# Side-chain swaps in a nanobody against an AraC-type DNA-binding protein

The target is an AraC-type DNA-binding protein from Bacillota, possibly a single domain of it.

Target sequence: MNEYTYRQLAIARDILLSNLENSPSLLELSRAISINDCTLKKGFKALYGNTVYGFIREQRLEKAYKLLVVNNCSVTQSAHAVGYNNLSHFARSFREKFGVSPGTLVSH

Starting nanobody, numbered sequentially along the chain: DVQLVESGGGSVQAGGSLRLSCAASGKTSSLRVMGWFRQAPGKEREGVAAGLTGFNVSYYADSVKGRFTVSLDNAENTVYLQMNSLKPEDTALYYCAAGNVLSRPFLEPEGYDYWGQGTQVTVSS

Folding the sequences together gives this model.
Amino acid sequence: MNEYTYRQLAIARDILLSNLENSPSLLELSRAISINDCTLKKGFKALYGNTVYGFIREQRLEKAYKLLVVNNCSVTQSAHAVGYNNLSHFARSFREKFGVSPGTLVSH
Amino acid sequence: DVQLVESGGGSVQAGGSLRLSCAASGKTSSLRVMGWFRQAPGKEREGVAAGLTGFNVSYYADSVKGRFTVSLDNAENTVYLQMNSLKPEDTALYYCAAGNVLSRPFLEPEGYDYWGQGTQVTVSS
């Protein structure tokens, strides 16, 4: 991977981490960092070990975990804050990653 | 070409706040990053904060983290710097800068193509 591609992928990662609620499309991202879609997909997976969409999913669920545990947010608040509009989809994805439903982490 | 005009500078007491504005005009659709730099008398120009156009991404110098917030209004082609909890060491001439290409590090002047004339910020003890 050349140095330019490495630097631009690092900017892509910064953009994704700061925009989890309303993530940009691959096209928007490739245009912003001035590399084509193919290079973005291949390079991102090679550098970060996940597809762009897989990375977004992982980061959304990690942030939701912190919102539930550290910030005492409700399940609904946590799901919406990380870009899930469907609570059932959020709960299923969360359970797939963490082994427990998000409701079990909400304090009474 | 792009022209940058800063405003909002002035004098405040320590602990006070100021909000700087920088309006960009001209061929602004090509801009990818906007930032704030400052230069105190006898010192080198240093990066303060930067934001990427079209995205919610910001970078800050360690000396201002938690006190300063950069924000961009893409519809107005304007970048703002909200400066809170101001200290005498924040006294400087503050420059707005803009660049056509995203190039790390964003707090280094070499990555910016256009510069404003600067606005003075003075913080008294």
């Amino acid at each position: 991977m050349n140095e330019y591609t490495y630097r631009q992928l690092a900017i892509a990662r910064d953009i994704l981490l700061s925009n989890l609620e309303n993530s940009p499309s691959l096209l928007e991202l490739s245009r912003a960092i001035s590399i084509n879609d193919c290079t973005l997909k291949k390079g991102f997976k090679a550098l970060y070990g996940n597809t762009v969409y897989g990375f977004i999913r992982e980061q959304r669920l990690e942030k939701a975990y912190k919102l539930l545990v550290v910030n005492n947010c409700s399940v609904t608040q946590s799901a919406h804050a990380v870009g899930y509009n469907n609570l059932s989809h959020f709960a299923r994805s969360f359970r797939e990653k963490f082994g427990v439903s998000p409701g079990t982490l909400v304090s009474h | 070409d792009v022209q940058l005009v800063e405003s909002g500078g002035g004098s405040v007491q320590a602990g006070g706040s100021l909000r700087l504005s920088c309006a960009a005009s001209g061929k602004t659709s090509s801009l990818r990053v906007m930032g704030w730099f400052r230069q105190a008398p006898g010192k080198e120009r240093e990066g303060v904060a930067a934001g990427l156009t079209g995205f919610n991404v910001s970078y800050y110098a360690d000396s201002v983290k938690g006190r300063f917030t950069v924000s961009l209004d893409n519809a107005e082609n304007t970048v703002y710097l909200q400066m809170n909890s101001l200290k005498p060491e924040d006294t400087a001439l503050y420059y707005c800068a803009a660049g056509n290409v995203l190039s790390r590090p964003f707090l280094e002047p070499e990555g910016y193509d256009y510069w404003g004339q600067g606005t003075q910020v003075t913080v008294s003890s």

All structures and effects on binding described here are computed predictions, untested by experiment.

## N to F at position 56, L to V at position 102

The calculation disfavors this mutant relative to its parent, the starting nanobody. In the parent, N56 in CDR2 makes a backbone hydrogen bond with the target's N19, and L102 in CDR3 packs against the target's I11. Shorter valine may reach I11 less well, but the mutant has no reliable pose in which to check.

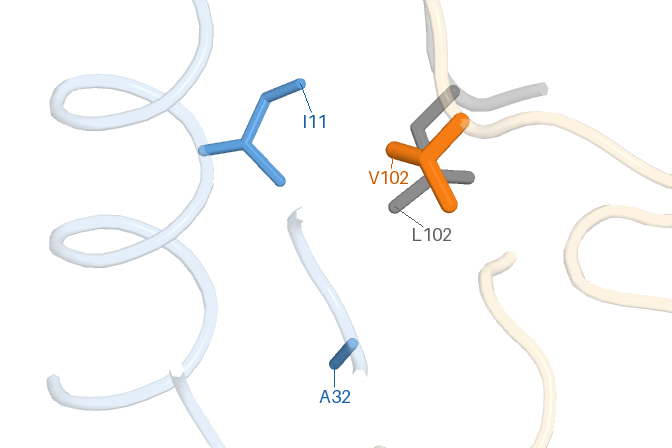
L to V at position 102 near target I11 and A32, with the old side chain gray, the new one orange and target residues blue. Throughout, dashed lines are the polar contacts of just the one model drawn; a bond that most other predictions lack is treated as absent in the text.

## L to P at position 52, F to I at position 55, R to N at position 104

This mutant is strongly disfavored. The parent's L52 and F55 both touch the target's I15, and F55 also covers target P24 and A32. Binder R104 lies against target I11 and forms a salt bridge with target D14. The mutant cannot be placed confidently, and any of the swaps could be responsible.

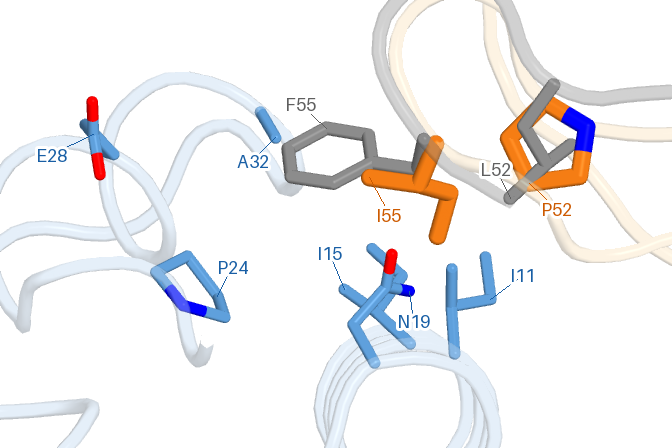
The swaps at 52 and 55, laid onto the parent's pose, near target I15, P24 and A32.

## N to R at position 56, Y to A at position 59

The pair is disfavored, and its pose is uncertain. The parent's Y59, in CDR2, both packs against and hydrogen-bonds to the target's D14. Alanine has neither the ring nor the hydroxyl for this, though arginine at 56 may also contribute.

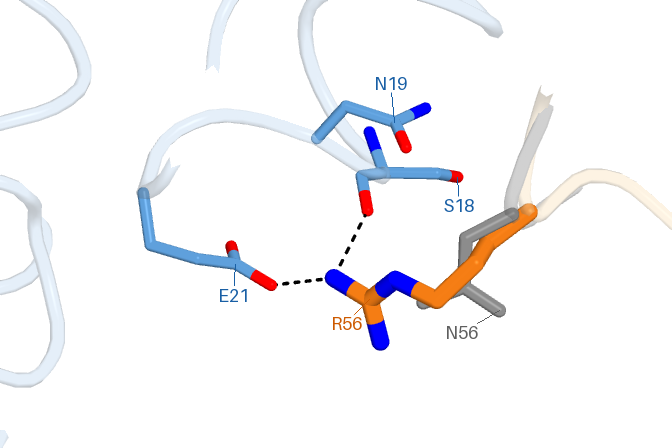
N to R at position 56 near target S18, N19 and E21.

## F to L at position 55, N to V at position 56, Y to L at position 59

The calculation strongly disfavors these swaps and settles on no clear pose. They remove both aromatic rings that CDR2 lays against the target, along with the hydroxyl facing target D14. Staying hydrophobic is evidently not enough.

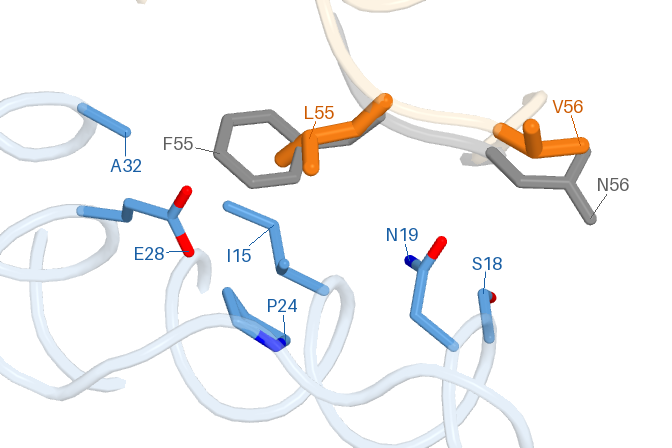
The swaps at 55 and 56, laid onto the parent's pose, near target I15, N19 and P24.

## Y to F at position 59, F to T at position 106

This mutant is disfavored and lacks a dependable pose. Phenylalanine keeps the ring at 59 but cannot hydrogen-bond to the target's D14. In CDR3, small, polar threonine replaces a ring that rests on the target's I11. Either change could explain the result.

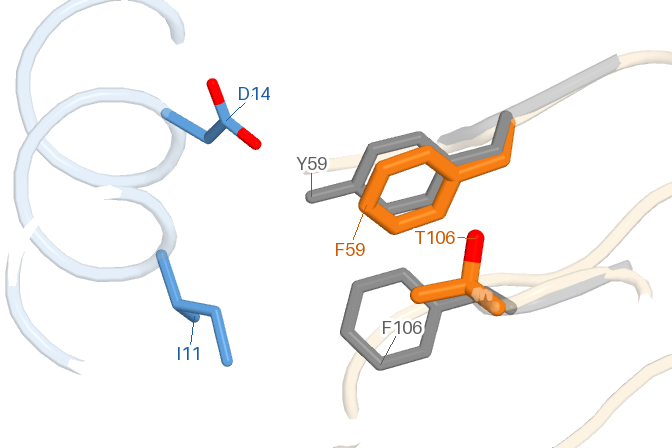
The swaps at 59 and 106, laid onto the parent's pose, near target I11 and D14.

## L to I at position 52

The calculation is indifferent to this swap, so the parent stays. Isoleucine packs against the target's I15 as leucine does, and binder F55 adds a contact with target N19. The site appears to accept either aliphatic shape at this size.

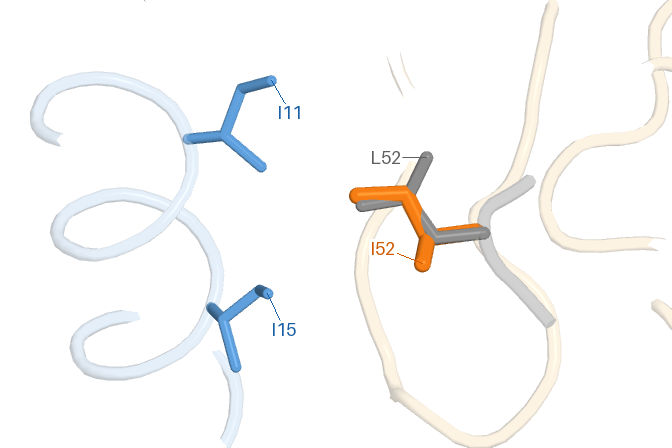
L to I at position 52 near target I11 and I15.

## S to T at position 103

Predicted binding is essentially unchanged, and the swap is not kept. Neither side chain at this CDR3 position touches the target consistently, so the extra methyl group has little to act on.

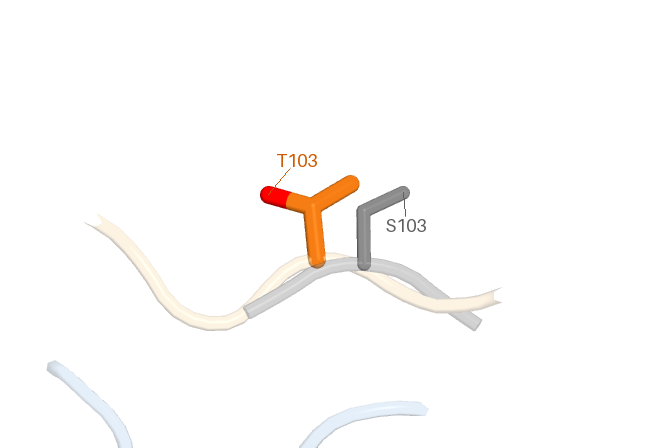
S to T at position 103, with no target residue close enough to draw.

## F to M at position 55, R to W at position 104

The mutant is disfavored by the calculation. Its pose shifts: M55 keeps target P24 and reaches E28 but leaves I15 and A32. W104 lies against target D14 and S18, giving up the salt bridge and the I11 contact.

Elsewhere, binder R32 and Y59 gain hydrogen bonds to target S34 and S18, respectively. Binder V57 moves from target D14 and I15 to N19, and binder N56 loses its backbone bond to N19. The new contacts apparently do not make up for the poorer coverage of the target's hydrophobic helix face.

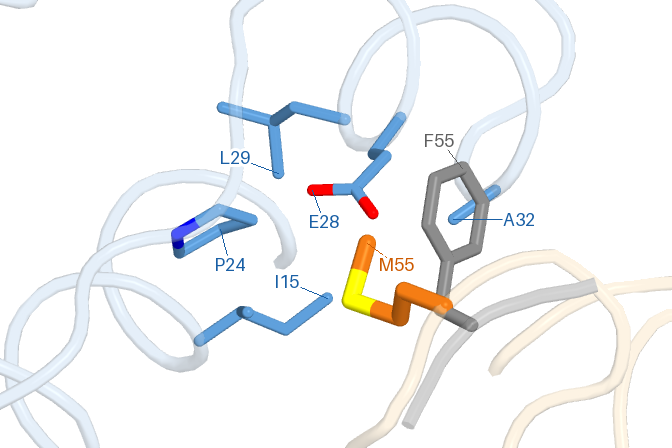
F to M at position 55, with the old binder laid onto the new pose, near target I15, P24 and E28.

## F to V at position 55, F to W at position 106

These swaps are heavily disfavored, and no convincing pose emerges. Valine is probably too short to span the target's I15, P24 and A32, while tryptophan may crowd the target's I11. The two effects cannot be separated.

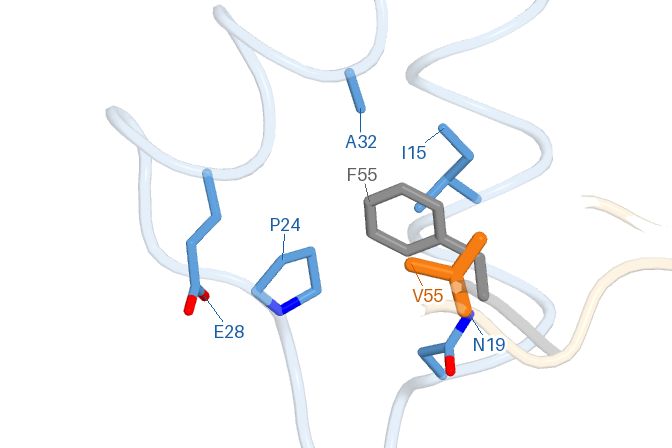
F to V at position 55 near target I15, P24 and A32.

## Y to I at position 59

Even alone, this swap is strongly disfavored and leaves the pose unresolved. Isoleucine cannot donate a hydrogen bond to the target's D14, and it replaces a long, flat ring with a short, branched group. Tyrosine therefore seems important, although this does not distinguish its hydroxyl from its ring.

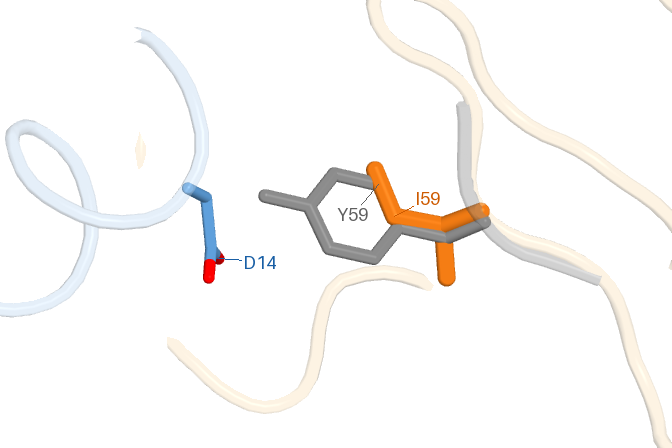
Y to I at position 59, laid onto the parent's pose, near target D14.

## F to Y at position 55, Y to L at position 59

The calculation strongly disfavors this mutant and cannot place it reliably. Losing the tyrosine that bonds to target D14 could suffice, as the previous mutant suggests. We therefore learn little about adding a hydroxyl at 55.

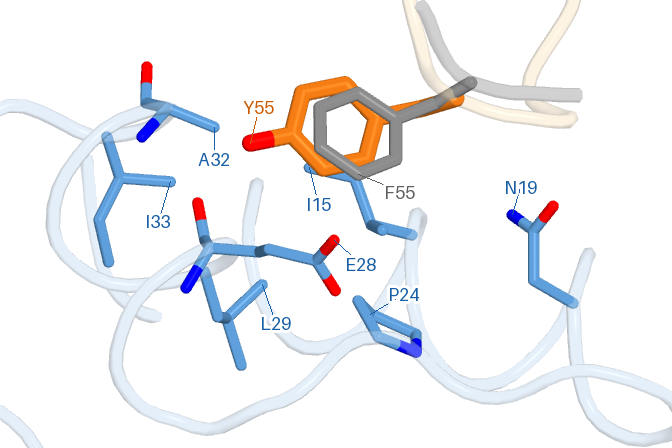
F to Y at position 55, laid onto the parent's pose, near target I15, P24 and A32.

## V to I at position 57, R to F at position 104

This pair is disfavored by a wide margin, with no trustworthy pose. The parent's V57, in CDR2, sits against target D14 and I15, where an extra carbon might not fit. Phenylalanine at 104 also replaces the charged partner of D14 with a rigid ring.

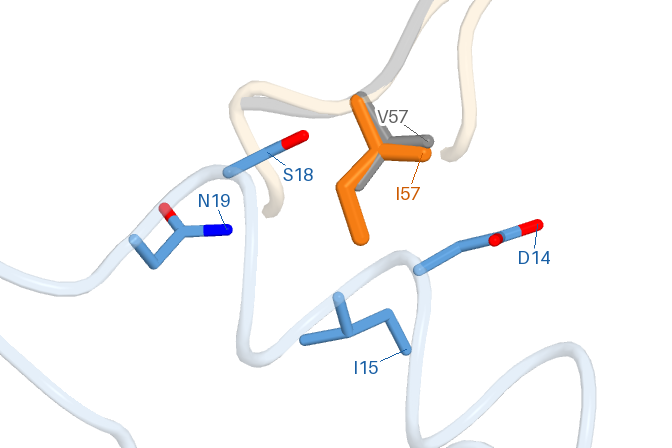
V to I at position 57, laid onto the parent's pose, near target D14 and I15.

## F to W at position 55, R to G at position 104

The calculation favors this mutant, which becomes the parent. W55 covers the same target residues as phenylalanine, I15, P24 and A32, plausibly more fully with its larger ring. G104 only grazes target R7 and I11, and binder L52 loses contact with I15.

The salt bridge to target D14 is gone, so it is dispensable in this combination. Glycine may let CDR3 settle differently, but neither swap can take the credit alone.

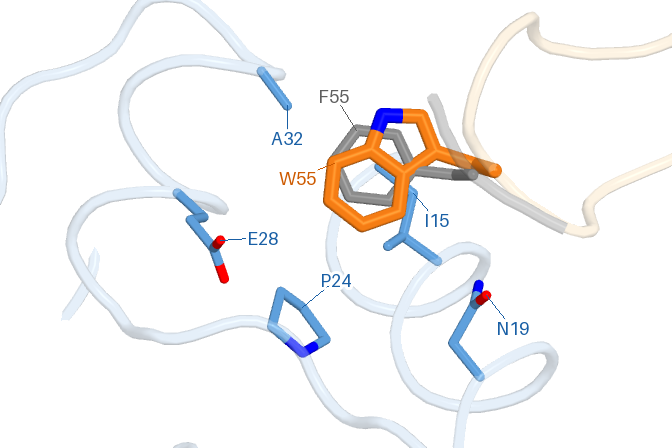
F to W at position 55 near target I15, P24 and A32.

## L to I at position 102

This swap is favored and carried forward. In the current parent, L102 makes a backbone hydrogen bond with the target's Q8. I102 keeps it and adds packing against target I11 and A32, while binder L52 regains target I15. Branching closer to the backbone seems to suit this hydrophobic surface.

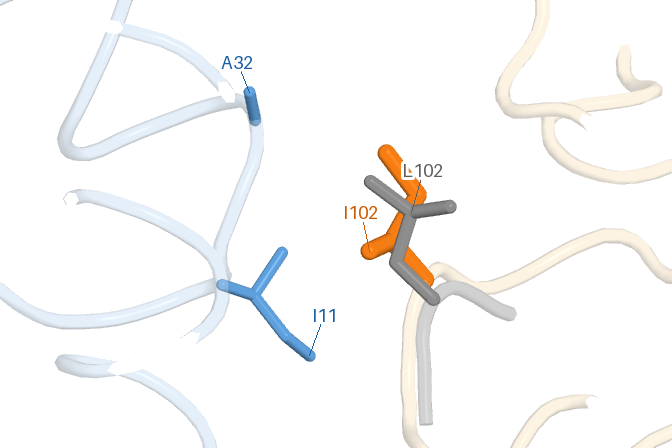
L to I at position 102 near target I11 and A32.

## L to I at position 31, S to L at position 103, L to F at position 107

Together these swaps are favored, giving a new parent. Positions 31 in CDR1 and 107 in CDR3 make no consistent target contact before or after. S103 brushes target Y4, R7 and Q8, and L103 only brushes Y4 and Q8.

The gains appear next door: binder G104 forms a backbone hydrogen bond with target Q8, and binder P105 packs against target R7. An indirect effect on loop shape is plausible, but the contacts do not reveal which swap matters.

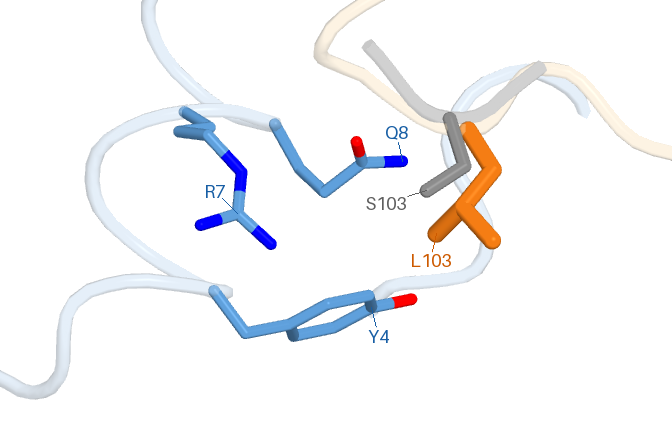
S to L at position 103 near target Y4, R7 and Q8.

## L to Y at position 52

The calculation strongly disfavors tyrosine here and finds no secure pose. The parent's L52 rests on the target's I15. Since isoleucine was tolerated earlier, the likely problem is fitting a larger ring with a polar tip into this hydrophobic spot.

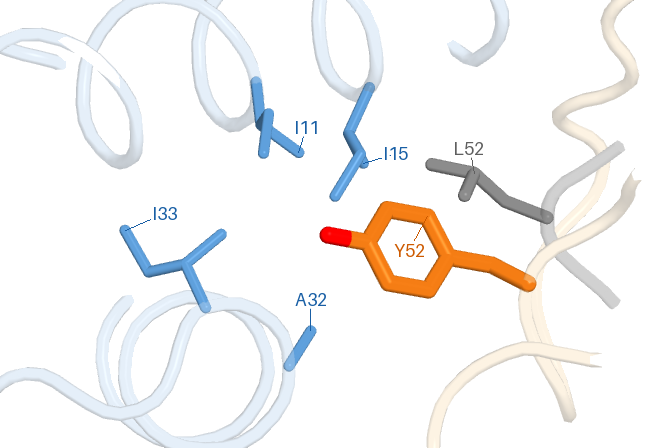
L to Y at position 52 near target I11, I15, A32 and I33.

## L to R at position 52, G to T at position 54, I to P at position 102

This mutant is sharply disfavored, and its placement is uncertain. Arginine brings charge to the position facing target I15. Threonine restricts CDR2 where glycine only skims target N19. Proline constrains the backbone where I102 bonds to target Q8 and packs on I11. Each could plausibly do harm.

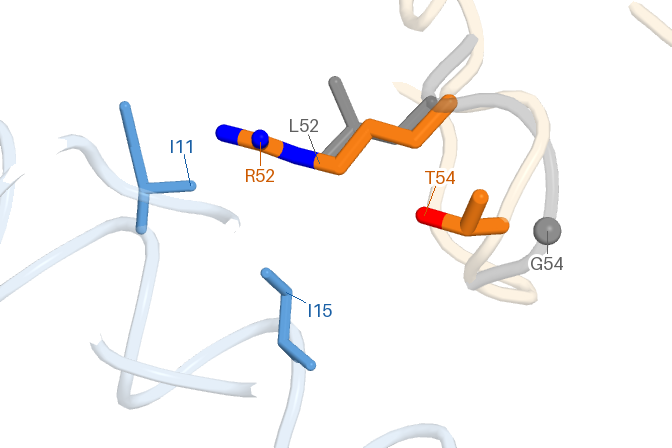
The swaps at 52 and 54, laid onto the parent's pose, near target I11 and I15.

## The best design and what the target wants

The last parent is the best design, strongly favored over the start and with a confidently predicted interface. It carries I31, W55, I102, L103, G104 and F107.

Final sequence: DVQLVESGGGSVQAGGSLRLSCAASGKTSSIRVMGWFRQAPGKEREGVAAGLTGWNVSYYADSVKGRFTVSLDNAENTVYLQMNSLKPEDTALYYCAAGNVILGPFFEPEGYDYWGQGTQVTVSS

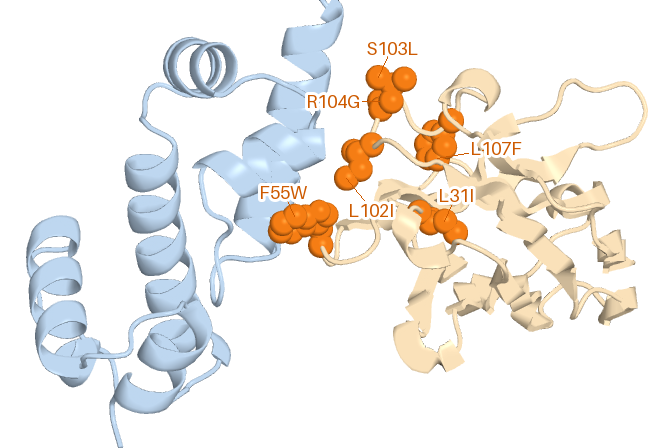
The final complex, with the target pale blue, the binder pale orange and side chains that differ from the start as orange spheres.

The predictions favor hydrophobic coverage of the target's I11 and I15, with hydrogen bonds around it. In the binder's CDR2, that means leucine or isoleucine at 52, a large aromatic at 55 spanning target I15, P24 and A32, and tyrosine at 59 for target D14. Binder V57 packs against D14 and I15, while W55 and N56 make backbone hydrogen bonds with target N19 and S18, respectively.

In CDR3, the predictions favor isoleucine at 102 and retain F106, both against target I11. Glycine at 104, favored alongside W55, makes backbone bonds with target R7 and Q8. Binder I102 also bonds to Q8, and P105 packs against R7.

The clearest swaps to avoid are tyrosine at 52 and isoleucine at 59, each strongly disfavored alone. Every other replacement of Y59 and every nonaromatic residue tried at 55 is also disfavored, though only in combination with other swaps.